Reshaping a minibinder against a RimJ/RimL acetyltransferase

The starting design is a 73-residue minibinder modelled against a RimJ/RimL family protein N-acetyltransferase from Flavobacteriaceae. Every structure and binding outcome here is computed, and none is measured.

Target sequence: MSFDRQPTLENDLISLRPLLPQDFDSLYEVAADSLIWEQHPDKERCTMSGFTSFFNESLSSKGALLIFDKESGKLIGSSRFNLLEDAPDAVEIGWTFLSRSYWGGPYNKSSKQLMISYGLRFVKEILLFVDRDNVRSQRAVEKLSVLDGIELTVDHSFQKFGDNIVYKIRKLKLT

Starting binder: RNYENFPPEVREALEELIEYYEELKAEGKLTERQAEYMEYFIKFVEKIAPENPEKAADLISYGFEWLEAMANK

The two are predicted to dock like this:
Amino acid sequence: MSFDRQPTLENDLISLRPLLPQDFDSLYEVAADSLIWEQHPDKERCTMSGFTSFFNESLSSKGALLIFDKESGKLIGSSRFNLLEDAPDAVEIGWTFLSRSYWGGPYNKSSKQLMISYGLRFVKEILLFVDRDNVRSQRAVEKLSVLDGIELTVDHSFQKFGDNIVYKIRKLKLT
Amino acid sequence: RNYENFPPEVREALEELIEYYEELKAEGKLTERQAEYMEYFIKFVEKIAPENPEKAADLISYGFEWLEAMANK
């Protein structure tokens, strides 16, 4: 069974669907808030030029999903599955951002739970790469350790000044 | 605009996209922001087409889908 990287997924709190070309305006309205990108290496993602590049790469990746608050129907952000040529048993989850009004609550964990549970049906390992200066994103990924049935570890083999922190998620071994 | 380094299919598809875009713009079907997006989109495709024509072709198809959505609003 092939890995469809643009599924439609939902739970009680959020829904995810494939990114479509017509989503540019609505997603840019979320991304245009420069404070979303304050700790991110690419701060130009809030500009028309930078976001157009980000959006086009999201479309061409064939792995980008939109995140919706199910109760209100609001588009609140985006995330992406990315295949890695040198790691066929893994998939990367990244390029995640959320509207700042949705920070600090259950929404990031909820969206990641859906994507992780889905991805682990097809691959052995989820990878997340976070810039070492992006403390907010590091905290958000580390909180995923509370998800049932998974093991979160840090891969220190890429530890250098300026390098990303690599997080690995696998299913817990059960009998 | 010099497209000599483009594979023929990509060049032809991009020229058709630009023509459709200009038509919709002339008809008032695009907001100022939407026209700005398409201008950046075309530049993005132009930059990658010589080195990655397959990705350019995919993006051009998405560009047509986007323009169709704007035409039907």
């Amino acid at each position: 069974m092939s890995f469809d990287r643009q599924p439609t997924l939902e739970n009680d709190l959020i829904s995810l669907r494939p990114l479509l070309p017509q989503d540019f305006d609505s997603l840019y309205e979320v991304a245009a808030d420069s404070l979303i990108w304050e700790q991110h290496p690419d701060k130009e993602r809030c500009t028309m030029s930078g976001f157009t590049s980000f959006f086009n790469e999201s479309l061409s990746s064939k792995g980008a999903l939109l995140i919706f608050d199910k109760e209100s129907g609001k588009l609140i952000g985006s995330s992406r599955f990315n295949l890695l040529e040198d790691a066929p048993d893994a998939v990367e989850i990244g390029w995640t951002f959320l509207s700042r009004s949705y920070w600090g609550g259950p929404y990031n964990k909820s969206s990641k739970q859906l994507m992780i549970s889905y991805g682990l049906r097809f691959v052995k390992e989820i990878l997340l790469f976070v810039d070492r200066d992006n403390v907010r994103s590091q905290r958000a990924v580390e909180k995923l350790s509370v998800l049932d049935g998974i093991e979160l570890t840090v891969d220190h083999s890429f530890q250098k000044f300026g390098d990303n922190i690599v997080y690995k998620i696998r299913k817990l071994k059960l009998t | 605009r010099n497209y000599e380094n483009f594979p023929p299919e990509v060049r032809e598809a991009l020229e058709e996209l630009i023509e459709y875009y200009e038509e919709l713009k002339a008809e008032g079907k695009l907001t100022e922001r939407q026209a700005e997006y398409m201008e950046y989109f075309i530049k993005f495709v132009e930059k990658i087409a010589p080195e990655n024509p397959e990705k350019a072709a995919d993006l051009i198809s998405y560009g047509f889908e986007w323009l169709e959505a704007m035409a039907n609003k």

The binder lays its second and third helices against a mostly helical patch of the target. The second meets the target's Phe24, Asp25, Tyr28 and residues from Met48 to Glu57, while the third reaches the target's Pro21, Asn56, Leu59, Ser60 and Lys62. Each design makes replacements in the running best, initially this starting binder.

Q: Binder Tyr62 rests on target Pro21 and Leu59 and hydrogen-bonds to target Lys62. Would Y62I make the modelled complex more or less stable?

A: Far less stable, with no reliable pose. Branched isoleucine probably cannot cover the surface that the flat ring spans.

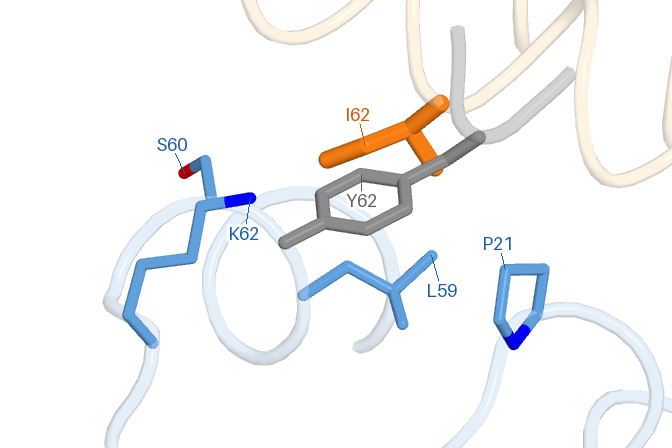
Y62I near target Pro21, Leu59, Ser60 and Lys62, with the old side chain gray, the new one orange and target residues blue. The close-ups each come from a single predicted structure, whose polar contacts are dashed; some don't hold up in repeat predictions, and the text doesn't count them.

Q: Binder Ala57, in the third helix, makes no lasting contact with the target. What's the verdict on A57E?

A: Neutral, with predicted binding about unchanged. The glutamate finds no steady partner either, which likely explains the indifference. The alanine stays.

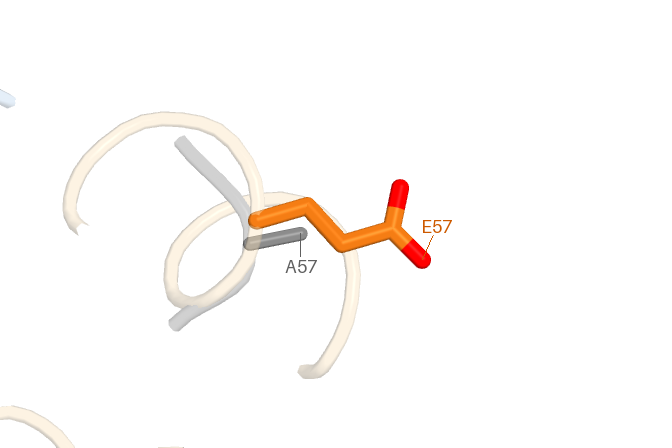
A57E, with no target residue close enough to draw.

Q: Binder Arg33 lies against target Tyr28 and Met48, and binder Asp58 forms a salt bridge with target Lys62. Should R33G with D58L bind worse than the running best?

A: Yes, far worse by prediction, and the binder's placement becomes uncertain. Glycine removes a side chain and tends to loosen helices, while leucine cannot pair with a charge. Either could be responsible.

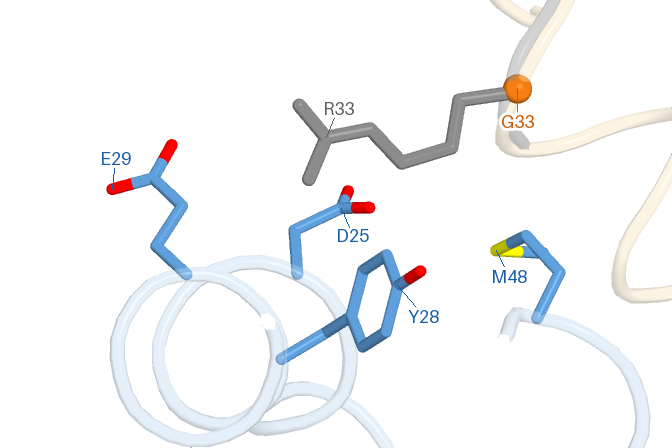
R33G, laid onto the earlier design's pose, near target Asp25, Tyr28, Glu29 and Met48.

Q: If R33M alone replaced the binder arginine touching target Tyr28 and Met48, would the modelled complex be more or less stable?

A: More stable, so this becomes the running best. Met33 sits against target Asp25 and Met48, though binder Leu59 loses touch with target Ser60. A long, flexible, uncharged side chain may suit the greasy Met48 better than arginine does.

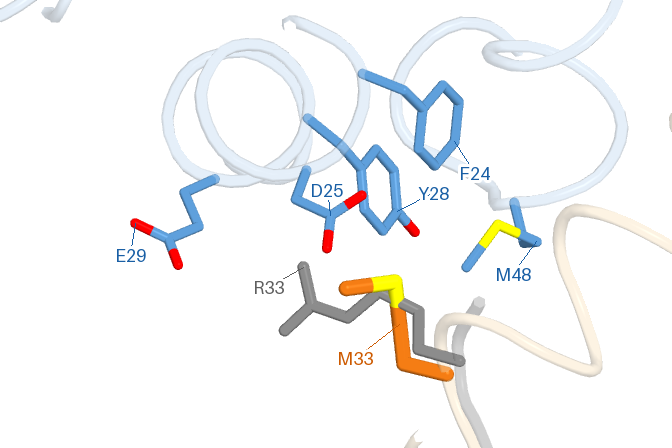
R33M beside target Phe24, Asp25, Tyr28, Glu29 and Met48.

Q: Binder Glu36 also leans on target Met48. What's the verdict on E36R?

A: Unfavourable, with weaker predicted binding, so Glu36 stays. Arginine touches the same methionine, and the contacts do not explain the drop. The reversed charge may be unwelcome here.

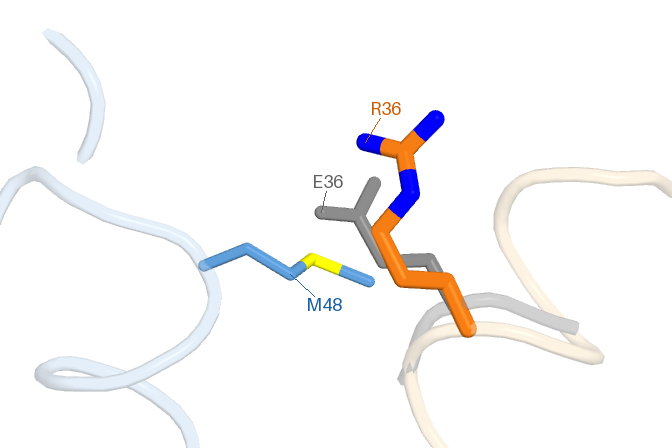
E36R beside target Met48.

Q: Binder Tyr37 sits against target Phe24 and Thr52, and binder Phe41 against target Asn56. Is Y37R with F41D expected to bind worse than the running best?

A: Yes, far worse, and no convincing arrangement emerges. Two central rings become charged groups, which are probably costly to bury, though their separate effects cannot be read here.

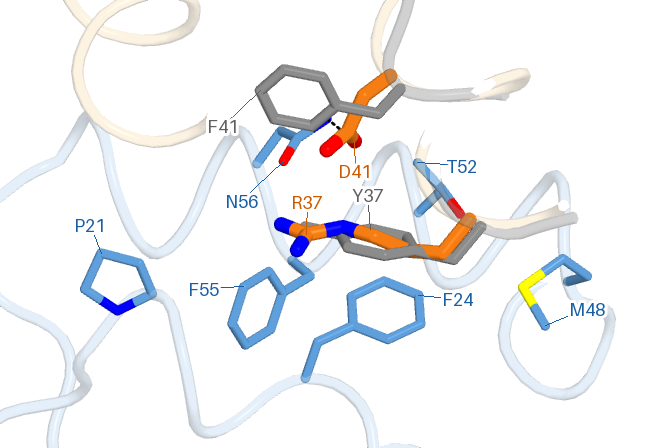
Y37R and F41D with target Pro21, Phe24, Met48, Thr52, Phe55 and Asn56.

Q: Besides binder Tyr37 on target Phe24 and Thr52, there is binder Leu59 on target Asn56. Would Y37I with L59G make the modelled complex more or less stable?

A: Much less stable, without a dependable pose. Isoleucine lacks the ring's reach, and glycine could leave a cavity and weaken the third helix. Either or both may matter.

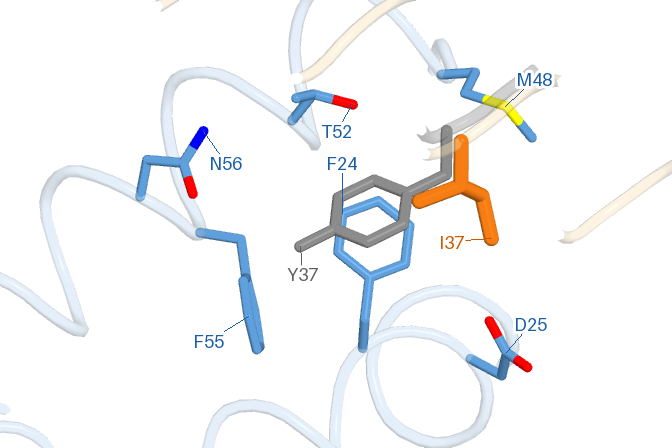
Y37I near target Phe24, Asp25, Met48, Thr52, Phe55 and Asn56.

Q: Binder Met33 contacts target Asp25 and Met48, and binder Tyr40 covers target Met48, Ser49 and Thr52. What's the verdict on M33V with Y40H?

A: Very unfavourable, with much weaker predicted binding. Val33 only grazes Met48, while His40 keeps the tyrosine's partners and binder Leu59 regains target Ser60. Valine's short reach is a plausible cause, but so is histidine's smaller, more polar ring.

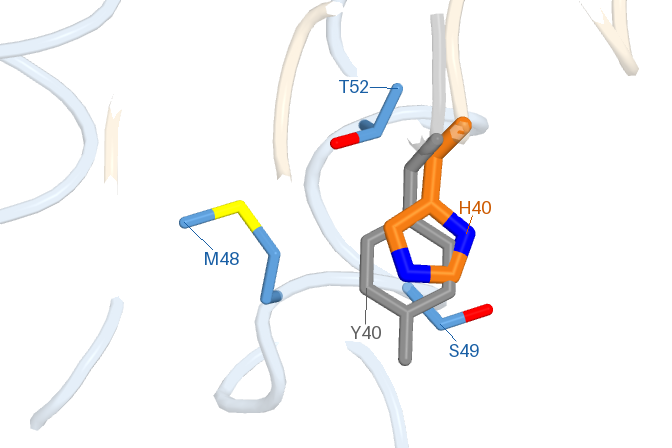
Y40H against target Met48, Ser49 and Thr52.

Q: Binder Glu36 touches target Met48, and in the running best binder Trp66 hydrogen-bonds to target Asp25. Should E36Y with W66Y bind worse?

A: No, it is predicted to bind about the same and is not kept. Tyr36 still meets Met48. Tyr66 keeps the hydrogen bond and lies against target Pro21, Phe24 and Asp25, while binder Tyr37 gains a hydrogen bond to target Asn56. Both positions seem to accept tyrosine, unless opposing effects cancel.

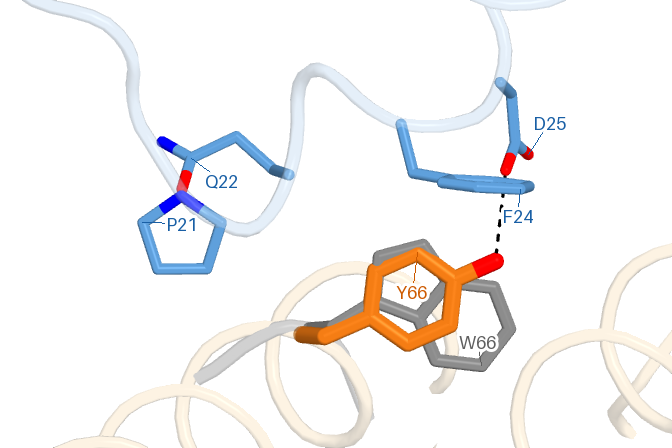
W66Y near target Pro21, Gln22, Phe24 and Asp25.

Q: Binder Phe44 spreads over target Ser53, Asn56 and Glu57. With F44S, would the modelled complex be more or less stable?

A: About equally stable, and Phe44 stays. Serine only brushes Asn56, which suggests that the ring gains little from this polar stretch of the target.

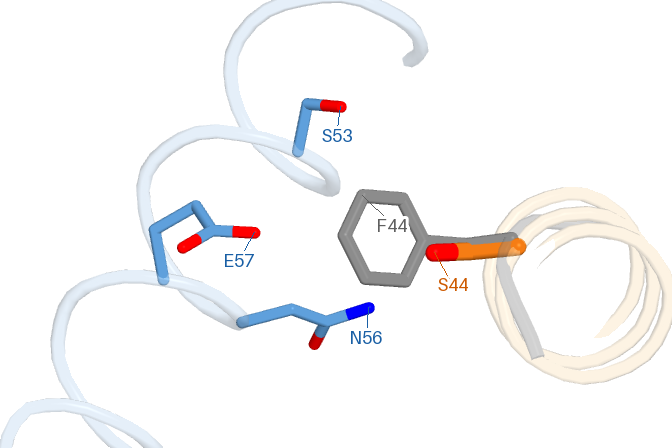
F44S near target Ser53, Asn56 and Glu57.

Q: What's the verdict on Y37R alone, replacing the binder ring that meets target Phe24 and Thr52?

A: Very unfavourable for predicted binding, with no trustworthy pose. This replacement does great damage even without F41D. Together with the isoleucine design, it suggests that the site beside target Phe24 needs an aromatic ring.

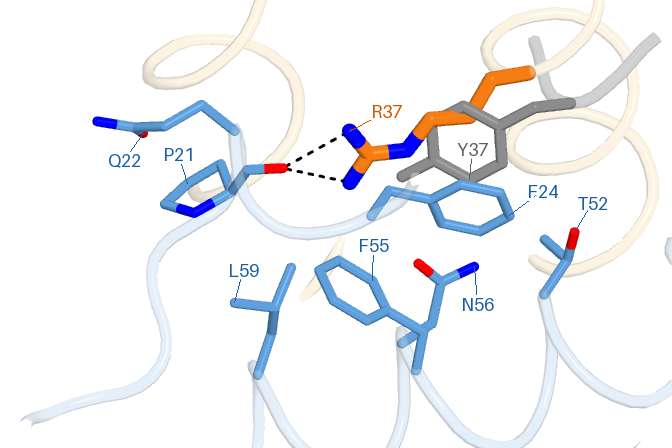
Y37R among target Pro21, Gln22, Phe24, Thr52, Phe55, Asn56 and Leu59.

Q: In the running best, binder Lys55 forms a salt bridge with target Glu57 and touches target Ser60. Is K55L expected to bind worse?

A: Yes, far worse. Leucine still touches Ser60, but the salt bridge is gone, and binder Phe44 also loses Glu57. The charge pair probably helps anchor this edge of the interface.

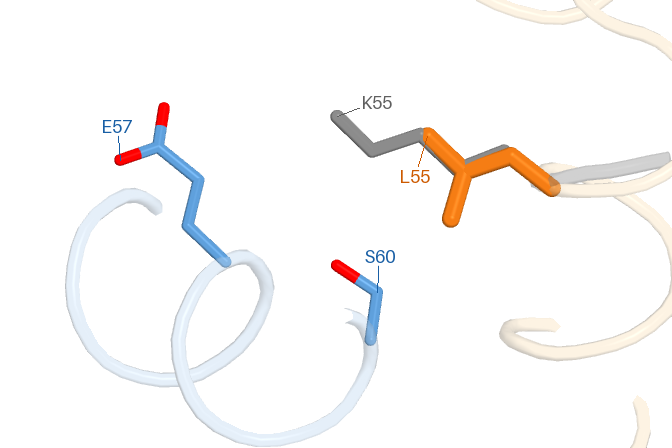
K55L beside target Glu57 and Ser60.

Q: Binder Tyr62 rests on target Pro21 and Leu59, and binder Trp66 hydrogen-bonds to target Asp25. Would Y62F with W66F make the modelled complex more or less stable?

A: More stable, and both join Met33 in the running best. Phe62 keeps the tyrosine's partners, while Phe66 gives up the hydrogen bond and settles on Pro21. Binder Gln34 now presses against target Asp25, and binder Tyr37 adds contact with target Phe55 and a hydrogen bond to target Asn56. Smaller, nonpolar rings may let the binder seat more snugly, though neither replacement can be credited alone.

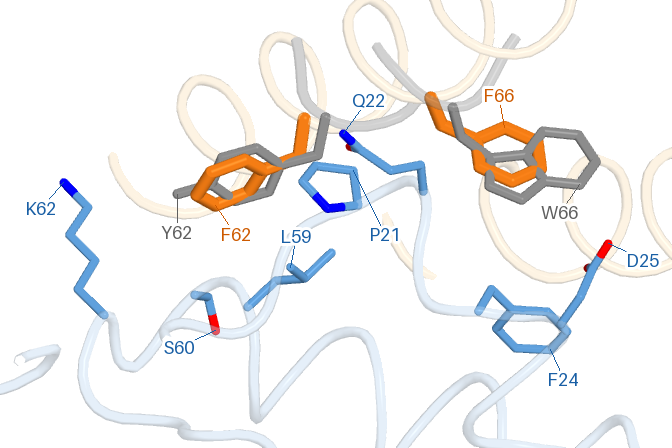
Y62F and W66F with target Pro21, Gln22, Phe24, Asp25, Leu59, Ser60 and Lys62.

Q: Binder Phe41 lies against target Asn56. What's the verdict on F41V?

A: Very unfavourable, with far weaker predicted binding and no well-defined placement. Valine is also hydrophobic, so the ring's size and flat face probably matter, whether for covering Asn56 or for bracing the binder's own helices.

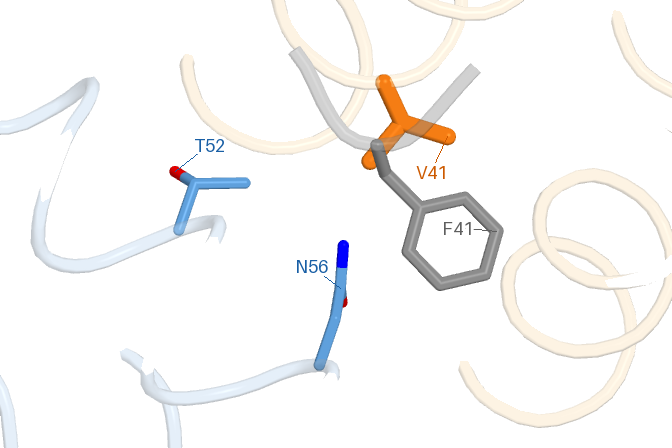
F41V near target Thr52 and Asn56.

Q: Binder Tyr40 covers target Met48, Ser49 and Thr52, next to binder Phe41 on target Asn56. Should Y40F with F41L bind worse than the running best?

A: Yes, the prediction is far worse. Phe40 keeps the same partners, but Leu41 hardly reaches Asn56, and binder Phe44 comes away from target Ser53, Asn56 and Glu57. Given the valine result, losing the ring at 41 is the likelier cause.

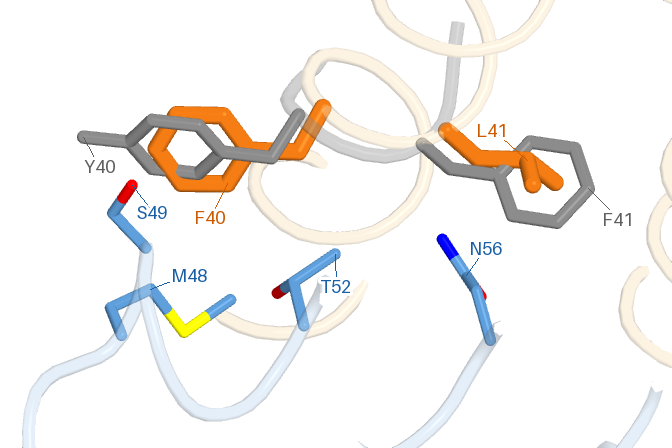
Y40F and F41L with target Met48, Ser49, Thr52 and Asn56.

Q: Binder Leu59 now touches target Asn56 and Ser60, and binder Phe62 touches target Pro21 and Leu59. Would L59F with F62Y make the modelled complex more or less stable?

A: Much less stable. Both keep their partners, and Tyr62 adds a hydrogen bond to target Lys62. However, binder Asp58 loses its salt bridge to that lysine, binder Lys55 leaves target Ser60, and binder Phe44 leaves target Glu57. The bulkier Phe59 may pry this edge open, but its effect is not isolated.

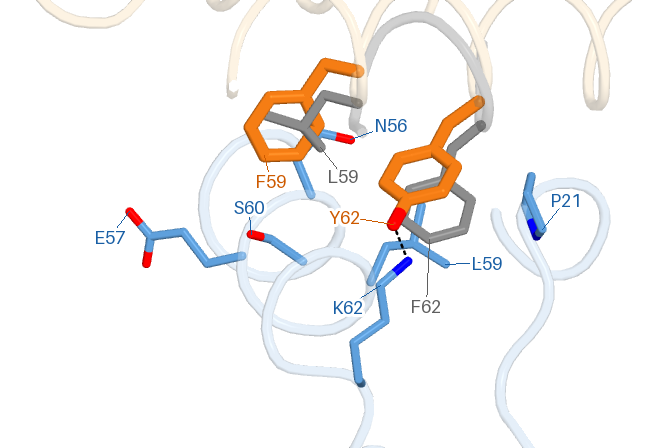
F62Y and L59F with target Pro21, Asn56, Glu57, Leu59, Ser60 and Lys62.

Q: What's the verdict on Y40F alone, changing the binder ring over target Met48, Ser49 and Thr52?

A: Neutral, with predicted binding about unchanged, so Tyr40 stays. Phenylalanine makes the same contacts, and the hydroxyl appears dispensable. This strengthens the case that F41L caused the earlier pair's decline.

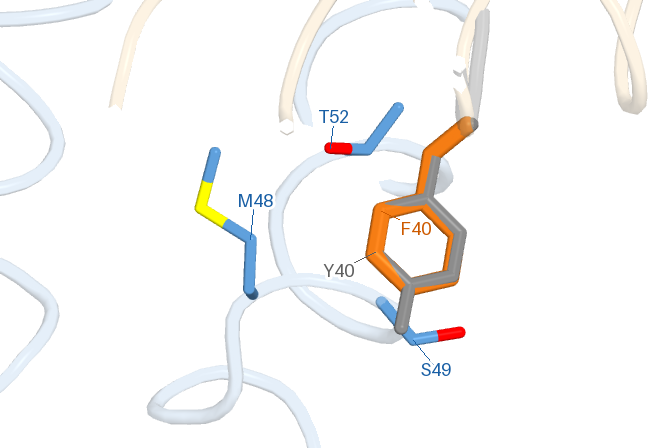
Y40F against target Met48, Ser49 and Thr52.

Q: Binder Phe44 lies across target Ser53, Asn56 and Glu57. Is F44W expected to bind worse than the running best?

A: Yes, far worse. Tryptophan keeps those partners, but binder Lys55 and Leu59 both lose target Ser60. Since serine is tolerated here, excess bulk is the likely problem, perhaps nudging the third helix away.

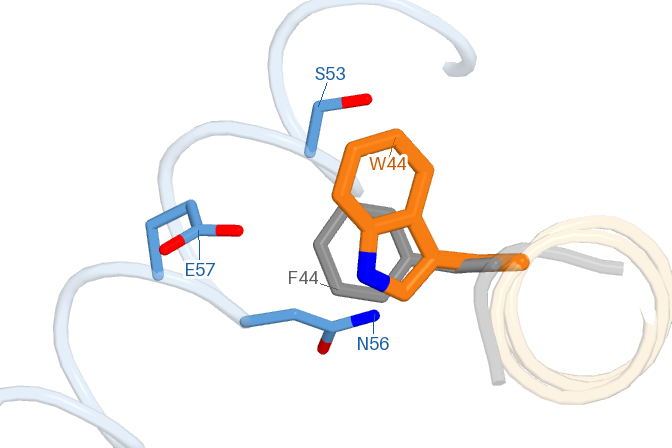
F44W against target Ser53, Asn56 and Glu57.

Q: Which design is best overall?

A: The one carrying R33M, Y62F and W66F. It is predicted to bind far better than the start, with a confidently modelled interface.

Final binder: RNYENFPPEVREALEELIEYYEELKAEGKLTEMQAEYMEYFIKFVEKIAPENPEKAADLISFGFEFLEAMANK

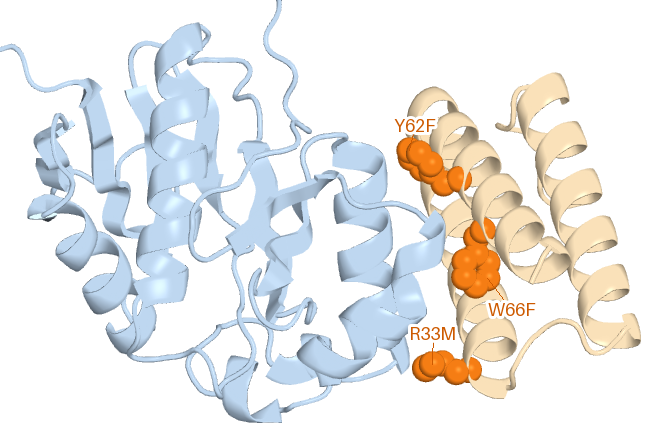
The final complex, target pale blue and binder pale orange, with side chains that differ from the start as orange spheres.

Q: What does this target want from a binder?

A: The predictions favour an aromatic centre, with binder Tyr37 against target Phe24, Thr52 and Phe55, binder Phe41 on target Asn56, and binder Phe62 on target Pro21 and Leu59. Every design that loses a ring at one of these positions fares far worse, even with a hydrophobic substitute. Phenylalanines at binder 62 and 66 are favoured as a pair.

Near target Met48, the predictions prefer methionine to arginine at binder 33, accept tyrosine or phenylalanine at 40, and disfavour arginine at 36. At the other edge, they favour binder Lys55 paired with target Glu57. Binder Asp58, paired with target Lys62, and binder Leu59 seem worth keeping, although both are changed only alongside other replacements.

Binder position 57 tolerates glutamate, and 44 can shrink to serine, but tryptophan at 44 is best avoided. Above all, the predictions favour keeping the central rings and the Lys55 salt bridge without crowding the surface around target Ser60.